# Shaping a nanobody against a YchJ-like domain

How does a binder cover a surface where oily, polar and charged groups lie side by side? Burying a nonpolar group tends to pay, while burying a polar one costs water that the binder must replace. Our target, a YchJ-like middle NTF2-like domain-containing protein from Flavobacteriaceae, poses this problem across helices, strands and loops.

Target sequence: MECPCGSEHKLADCCMPFLQGSQYPTTAEALMRSRYTAYVVANAKYLIDTTHPRTRHLYSKKSILQWASENQWLRLEIESASALQIVFRAYFKDAKGQDHQHYENSTFEFLGEKLYYVSGTFEE

Starting nanobody: QVQLVESGGGLVQAGGSLRLSCTASGYTFSKSIVAWYRQAPGKERELVAAIVGYFLINYADSVKGRFTISRDNTKNTVSLQMDSLKPEDTAVYYCNAFDSKYKKGNGGHFWGQGTQVTVSS

The two are predicted to dock like this:
């Protein structure tokens, strides 16, 4: 099965090791792709655990789970990638069948040796 | 220069309602996370409510069902409707915008000066 993140690799060889906790992403792009896949599979715990402790309180596991579960995730497009910043669009269909896109300019930070999602801005 | 200005605080009896408002200048609320925090005397500042992106809303457990955060992008304002107020809600309430692209100096946060809410028994 291909990975939902759009990497053209199998899920088992792409995001699944990260979601299962056997490996940890070492680049912002890998971390962001694994977090997108976590939305597709409604893994809210992974999304909270990969959010930087200084911003983690801004996010609700329950709200993330509800949003991830209510939508049909269609694809991920990465528009630019750097060491600590990823610009992307995620395309999804809501419960009423309407198409949407989520734009985000995401920021990442190290805490020790691990890279974490901090937050982003949501308009171009 | 970014400025956040709160209004709508005051004195109210328990069971009453207040609506706080926050208007931004020099920054557009729709771009970032927007939130209300509060700080009671002798306590640490705590998150009350946040709007994260378009769809995610987070409330502190102590205010769920009583408080409602909303954003009006046409007026560049964030509001906090506070119903069924209790004496324990007495605090200074702060409007906040968080933009993770800003430099470490402010940690990415922009704060208003705060508005006092006092709930009498």

Every structure here is predicted, and every binding verdict is computed from it rather than measured. Numbering runs sequentially along each chain, with no antibody scheme. Substitutions are always in the binder, and each design is compared with the reference, the best design so far.

## G to S at position 53

Is this CDR2 substitution worth keeping?

Prediction: Yes, binding improves greatly.

Glycine only grazes target F122, whereas serine packs against it. Binder V52 also reaches target L58, though binder Y54 loses a hydrogen bond to the F122 backbone. Serine may fill a small gap and steady the loop. This becomes the reference.

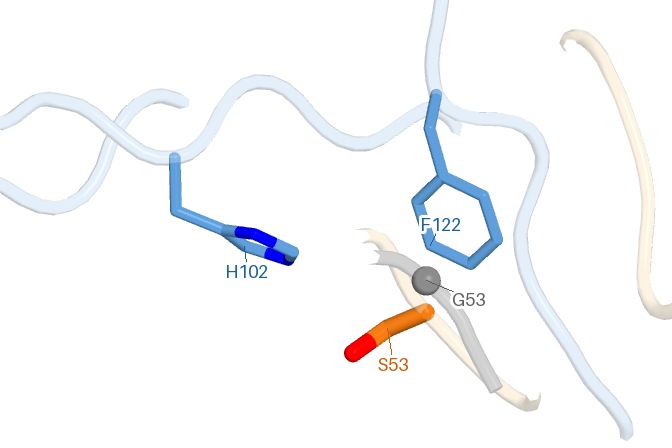
G to S at position 53 near target H102 and F122, with the old side chain gray, the new one orange and target residues blue. Dashes in these pictures mark polar contacts in a single prediction; some don't hold up in repeat predictions, and the text doesn't count them.

## S to R at position 30

Does this CDR1 substitution damage binding?

Prediction: It doesn't; binding is stable.

Serine hydrogen-bonds to target E123. Arginine rests against that glutamate without forming a salt bridge, so the opposite charge apparently adds little. Serine stays.

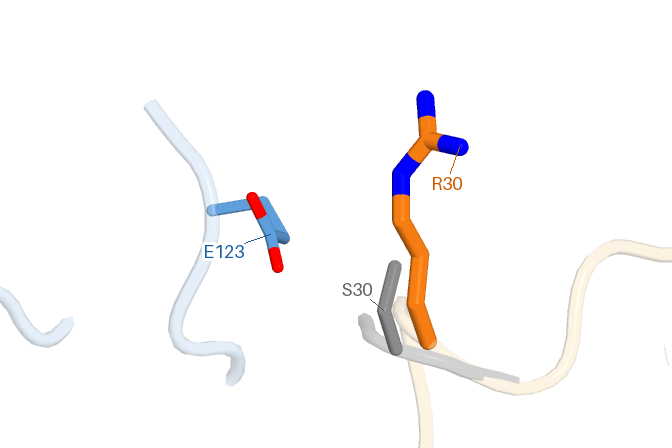
S to R at position 30, beside target E123.

## F to S at position 98

True or false: this CDR3 substitution changes binding very little.

Prediction: False; binding deteriorates sharply.

The phenyl ring packs against target T55, V118 and S119. With serine, no reliable complex emerges, probably because so small a side chain leaves that patch uncovered.

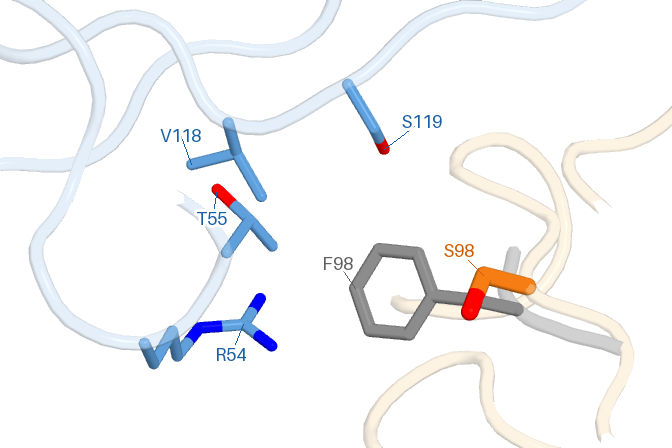
F to S at position 98, with target R54, T55, V118 and S119.

## I to H at position 57

Keep, cut or indifferent?

Prediction: Indifferent; binding is flat.

Both residues hydrogen-bond to target S63 through their backbone, which likely explains why the side chain matters little. The reference keeps isoleucine.

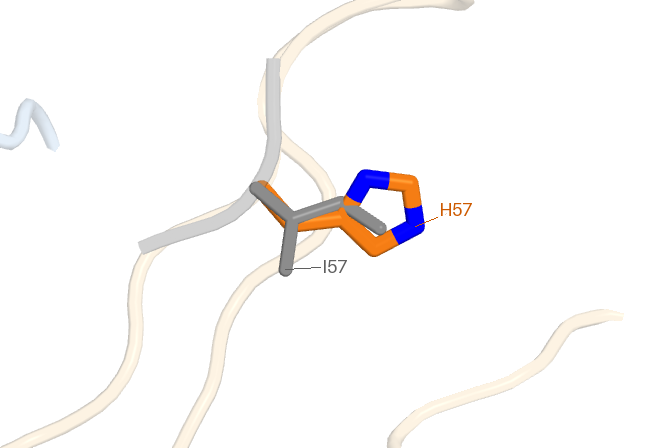
I to H at position 57, with no target residue near enough to draw.

## S to P at position 53

True or false: proline boosts affinity.

Prediction: False; affinity falls steeply.

Serine sits against target F122, but the proline design cannot be placed with confidence. Proline restricts the backbone and removes its NH, either of which could distort CDR2.

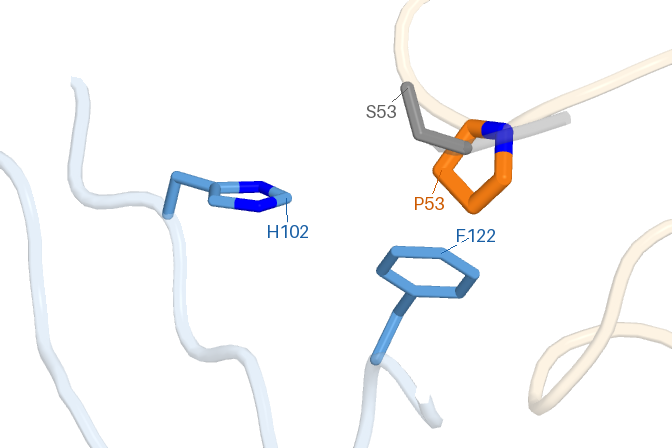
S to P at position 53, near target H102 and F122.

## S to D at position 53

Would aspartate hold the target more firmly?

Prediction: No, far less firmly.

Aspartate keeps the contact with target F122 and adds H102, but brings its negative charge close to target E104. Repulsion plausibly outweighs the extra packing.

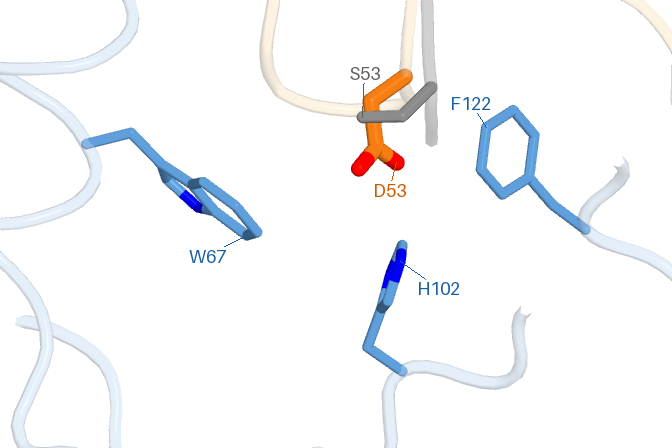
S to D at position 53, with target W67, H102 and F122.

## A to L at position 50

Is leucine worth adopting here?

Prediction: No, binding declines heavily.

Alanine just brushes target L58, yet leucine yields no dependable binding pose. A light contact need not mean spare room, and the larger side chain probably crowds the interface.

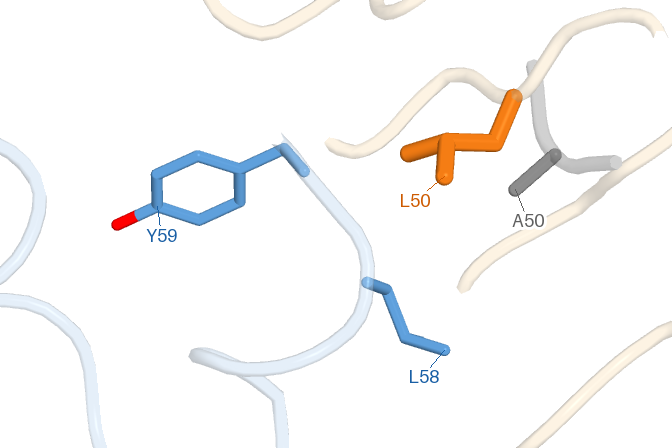
A to L at position 50, beside target L58 and Y59.

## L to Q at position 56 and N to H at position 58

Does this pair damage binding?

Prediction: It does, severely.

Binder L56 packs on target I64 and W67, while binder N58 hydrogen-bonds to the backbone of target H57 and L58. The new design has no credible pose. Glutamine may suit the oily patch poorly, or histidine may miss those bonds; we cannot separate the two effects.

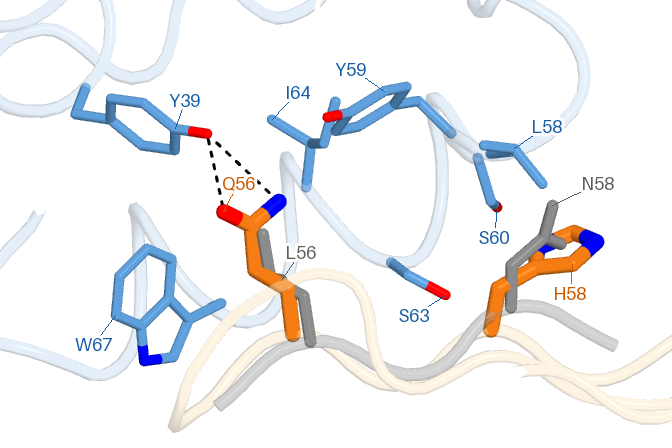
L to Q at position 56 and N to H at position 58, with target Y39, L58, Y59, S60, S63, I64 and W67.

## S to R at position 53

True or false: arginine changes binding very little.

Prediction: False; binding deteriorates.

Arginine adds target H102 to the F122 contact, but binder F55 loses target F92. Since both charges and proline fall short of serine, this position seems to favor a small, neutral residue that leaves the backbone unstrained.

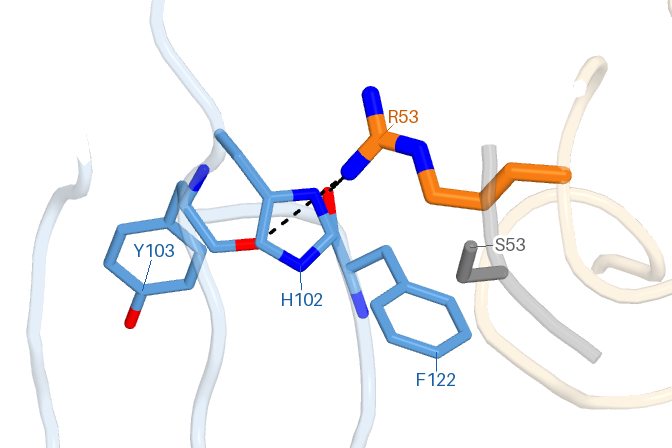
S to R at position 53, with target H102, Y103 and F122.

## I to T at position 33 and S to N at position 100

Keep this pair, cut it, or shrug?

Prediction: Keep; binding improves.

Threonine preserves isoleucine's contact with target L58. Serine hydrogen-bonds to target T107 and S119; asparagine bonds to R54, T107 and E109 and packs on V118. An amide both donates and accepts hydrogen bonds, suiting such mixed neighbors, though neither substitution is tested alone. Both enter the reference.

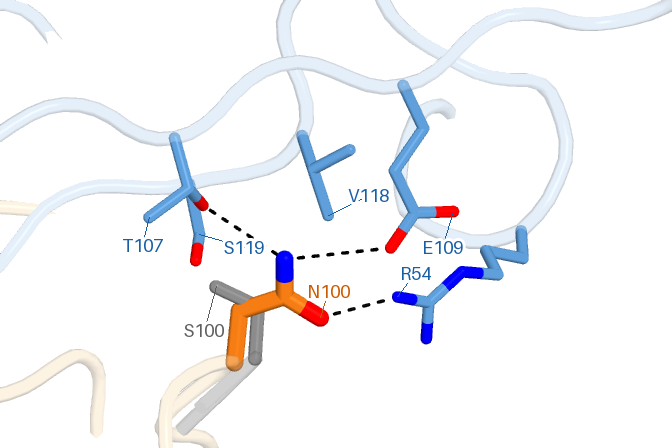
S to N at position 100, among target R54, T107, E109, V118 and S119.

## F to Y at position 98

True or false: the added hydroxyl raises affinity.

Prediction: False; affinity goes down.

Tyrosine retains the ring's packing and hydrogen-bonds to target R54. However, binder G107 loses its backbone bond to R54, and binder K31 and N58 lose some packing. The hydroxyl may displace better interactions than it supplies.

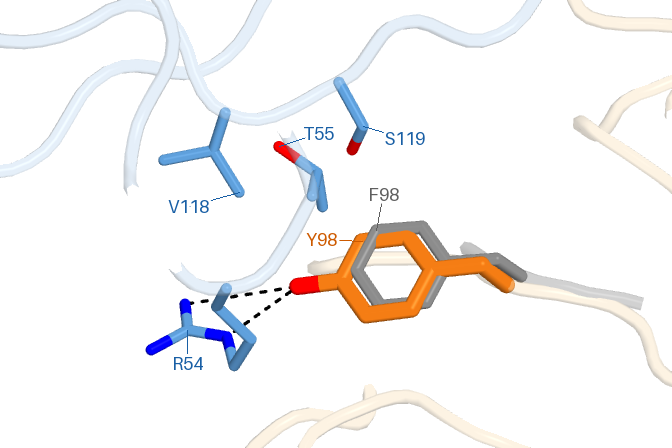
F to Y at position 98, with target R54, T55, V118 and S119.

## N to D at position 58

Would this similarly shaped residue grip more firmly?

Prediction: No, much less firmly.

Asparagine hydrogen-bonds to target S60 and the backbone of target L58. Aspartate leaves the pose uncertain. It lacks the amide's donor group and carries a charge that is costly to bury, and either could explain the loss.

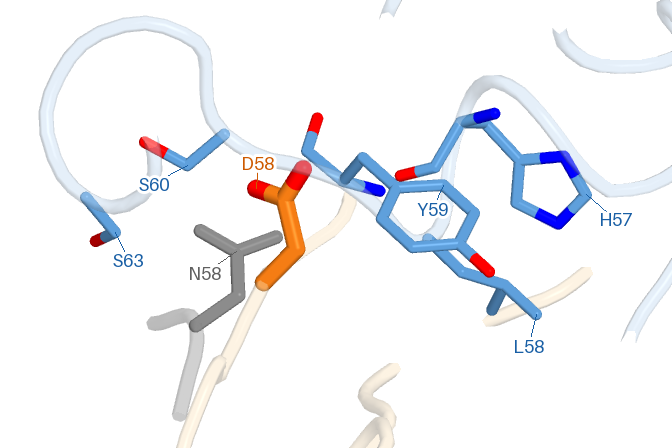
N to D at position 58, with target H57, L58, Y59, S60 and S63.

## T to F at position 33

Is a ring worth having here?

Prediction: No, binding declines markedly.

Threonine packs on target L58, and phenylalanine extends to Y59, S119 and F122 as well. Meanwhile, binder S53 loses its packing on target F122, and binder N100 its packing on target T107. The ring may wedge its neighbors away.

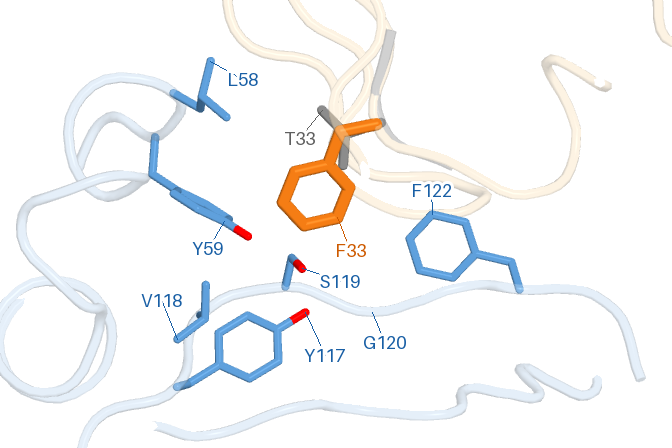
T to F at position 33, with target L58, Y59, Y117 through G120, and F122.

## V to F at position 52

Does this substitution damage binding?

Prediction: It does; binding suffers badly.

Phenylalanine keeps valine's contacts with target L58 and Y59 and adds F122. Binder Y54 gains target E124, but CDR1 loses contacts with target E123 and L58. The extra bulk seems to shift the binder into a poorer fit.

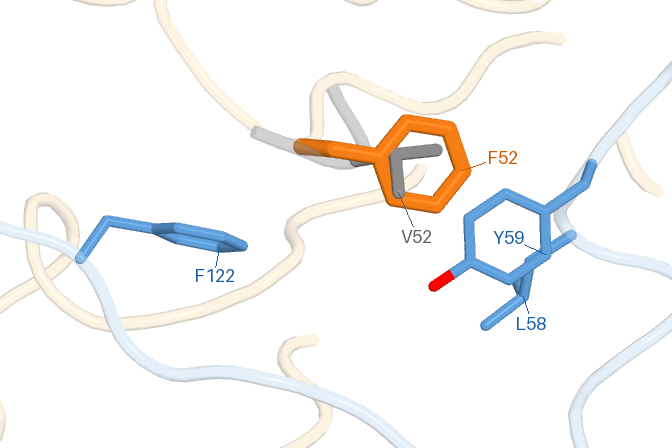
V to F at position 52, with target L58, Y59 and F122.

## Y to F at position 54

True or false: removing this hydroxyl changes binding very little.

Prediction: False; binding improves.

Tyrosine packs on target F122 and hydrogen-bonds to E123. Phenylalanine settles elsewhere, among target Y39, W73, F88, A90 and H102, with a backbone bond to H102. Binder S53 now hydrogen-bonds to target E104, while binder F55 gives up target W67. Losing the hydroxyl plausibly lets the ring enter a largely aromatic pocket. This becomes the reference.

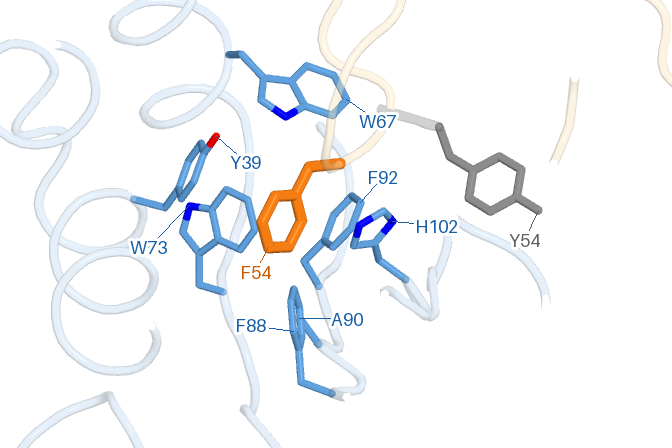
Y to F at position 54, the old binder laid onto the new pose, with target Y39, W67, W73, F88, A90, F92 and H102.

## S to K at position 30 and F to L at position 54

What is the call: keep, cut or indifferent?

Prediction: Cut; binding worsens greatly.

Lysine touches target E123 without serine's hydrogen bond. Leucine loses the pocket, only skimming target H102 and F122, and binder S53 releases target E104. Given arginine's earlier neutrality at position 30, the missing ring is the likelier cause, though it is not isolated.

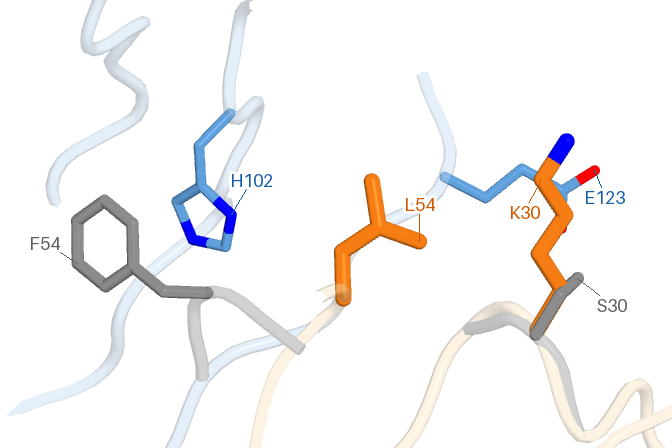
S to K at position 30 and F to L at position 54, the old binder laid onto the new pose, with target H102 and E123.

## S to T at position 30

True or false: threonine boosts affinity.

Prediction: False; affinity stays level.

Threonine makes only faint contact with target E123, so serine's hydrogen bond appears dispensable. The reference is unchanged.

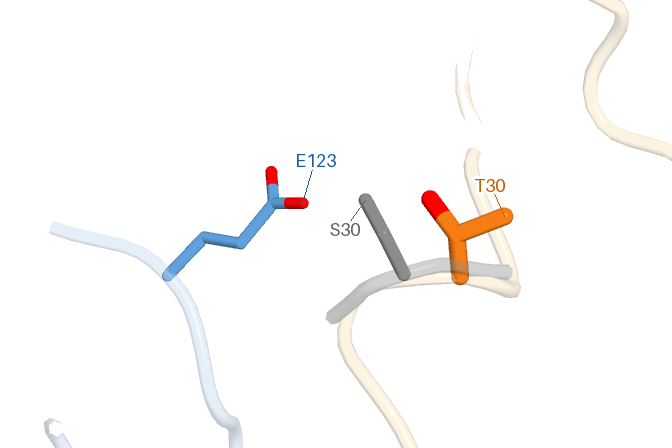
S to T at position 30, beside target E123.

## V to P at position 52 and K to D at position 103

Would this pair hold the target more firmly?

Prediction: No, far less firmly.

Proline adds target L58 to valine's Y59 contact, but binder F54 loses target W73 and A90, and binder S53 loses target E104. Lysine, although near the positive target R54, forms a salt bridge with target E109; aspartate finds no lasting partner. A distorted CDR2, the broken bridge or both could be responsible.

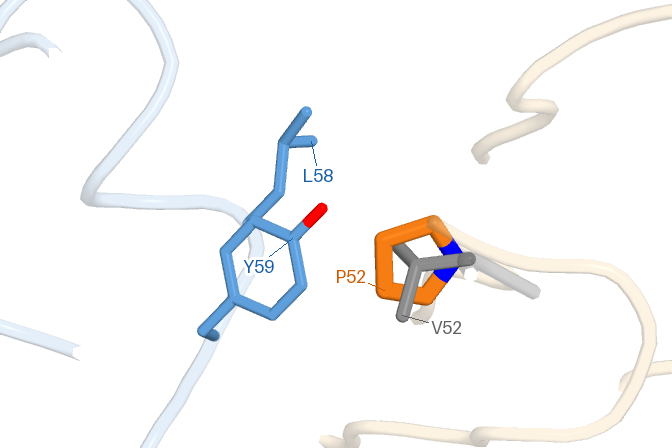
V to P at position 52, beside target L58 and Y59.

## What does this target want?

The best design carries G to S at position 53, I to T at position 33, S to N at position 100 and Y to F at position 54. Its modelled interface is confident, and its predicted binding is far better than at the start.

Final nanobody: QVQLVESGGGLVQAGGSLRLSCTASGYTFSKSTVAWYRQAPGKERELVAAIVSFFLINYADSVKGRFTISRDNTKNTVSLQMDSLKPEDTAVYYCNAFDNKYKKGNGGHFWGQGTQVTVSS

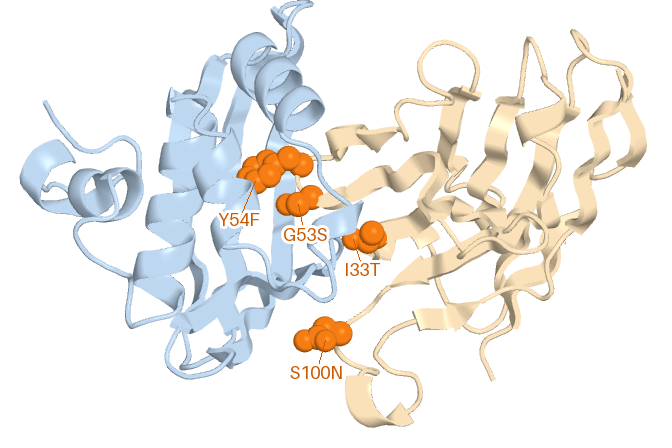
The final complex, with the target pale blue, the binder pale orange and the changed side chains as orange spheres.

The predictions favor phenylalanine at two binder positions: 54, in the pocket around target W73 and F88, and 98, against target T55, V118 and S119. They favor small, neutral serine at 53 beside target E104, and asparagine at 58 along the target loop from L58 to S60. N100 among target R54, T107 and E109 is supported only together with T33. Binder L56 on target W67 and binder K103 beside target E109 look worth retaining, though each is changed only in a pair.

Positions 30 and 57 tolerate the single substitutions tried. The models disfavor added bulk at 33, 50 and 52, charge or proline at 53, aspartate at 58, and a hydroxyl on either key ring.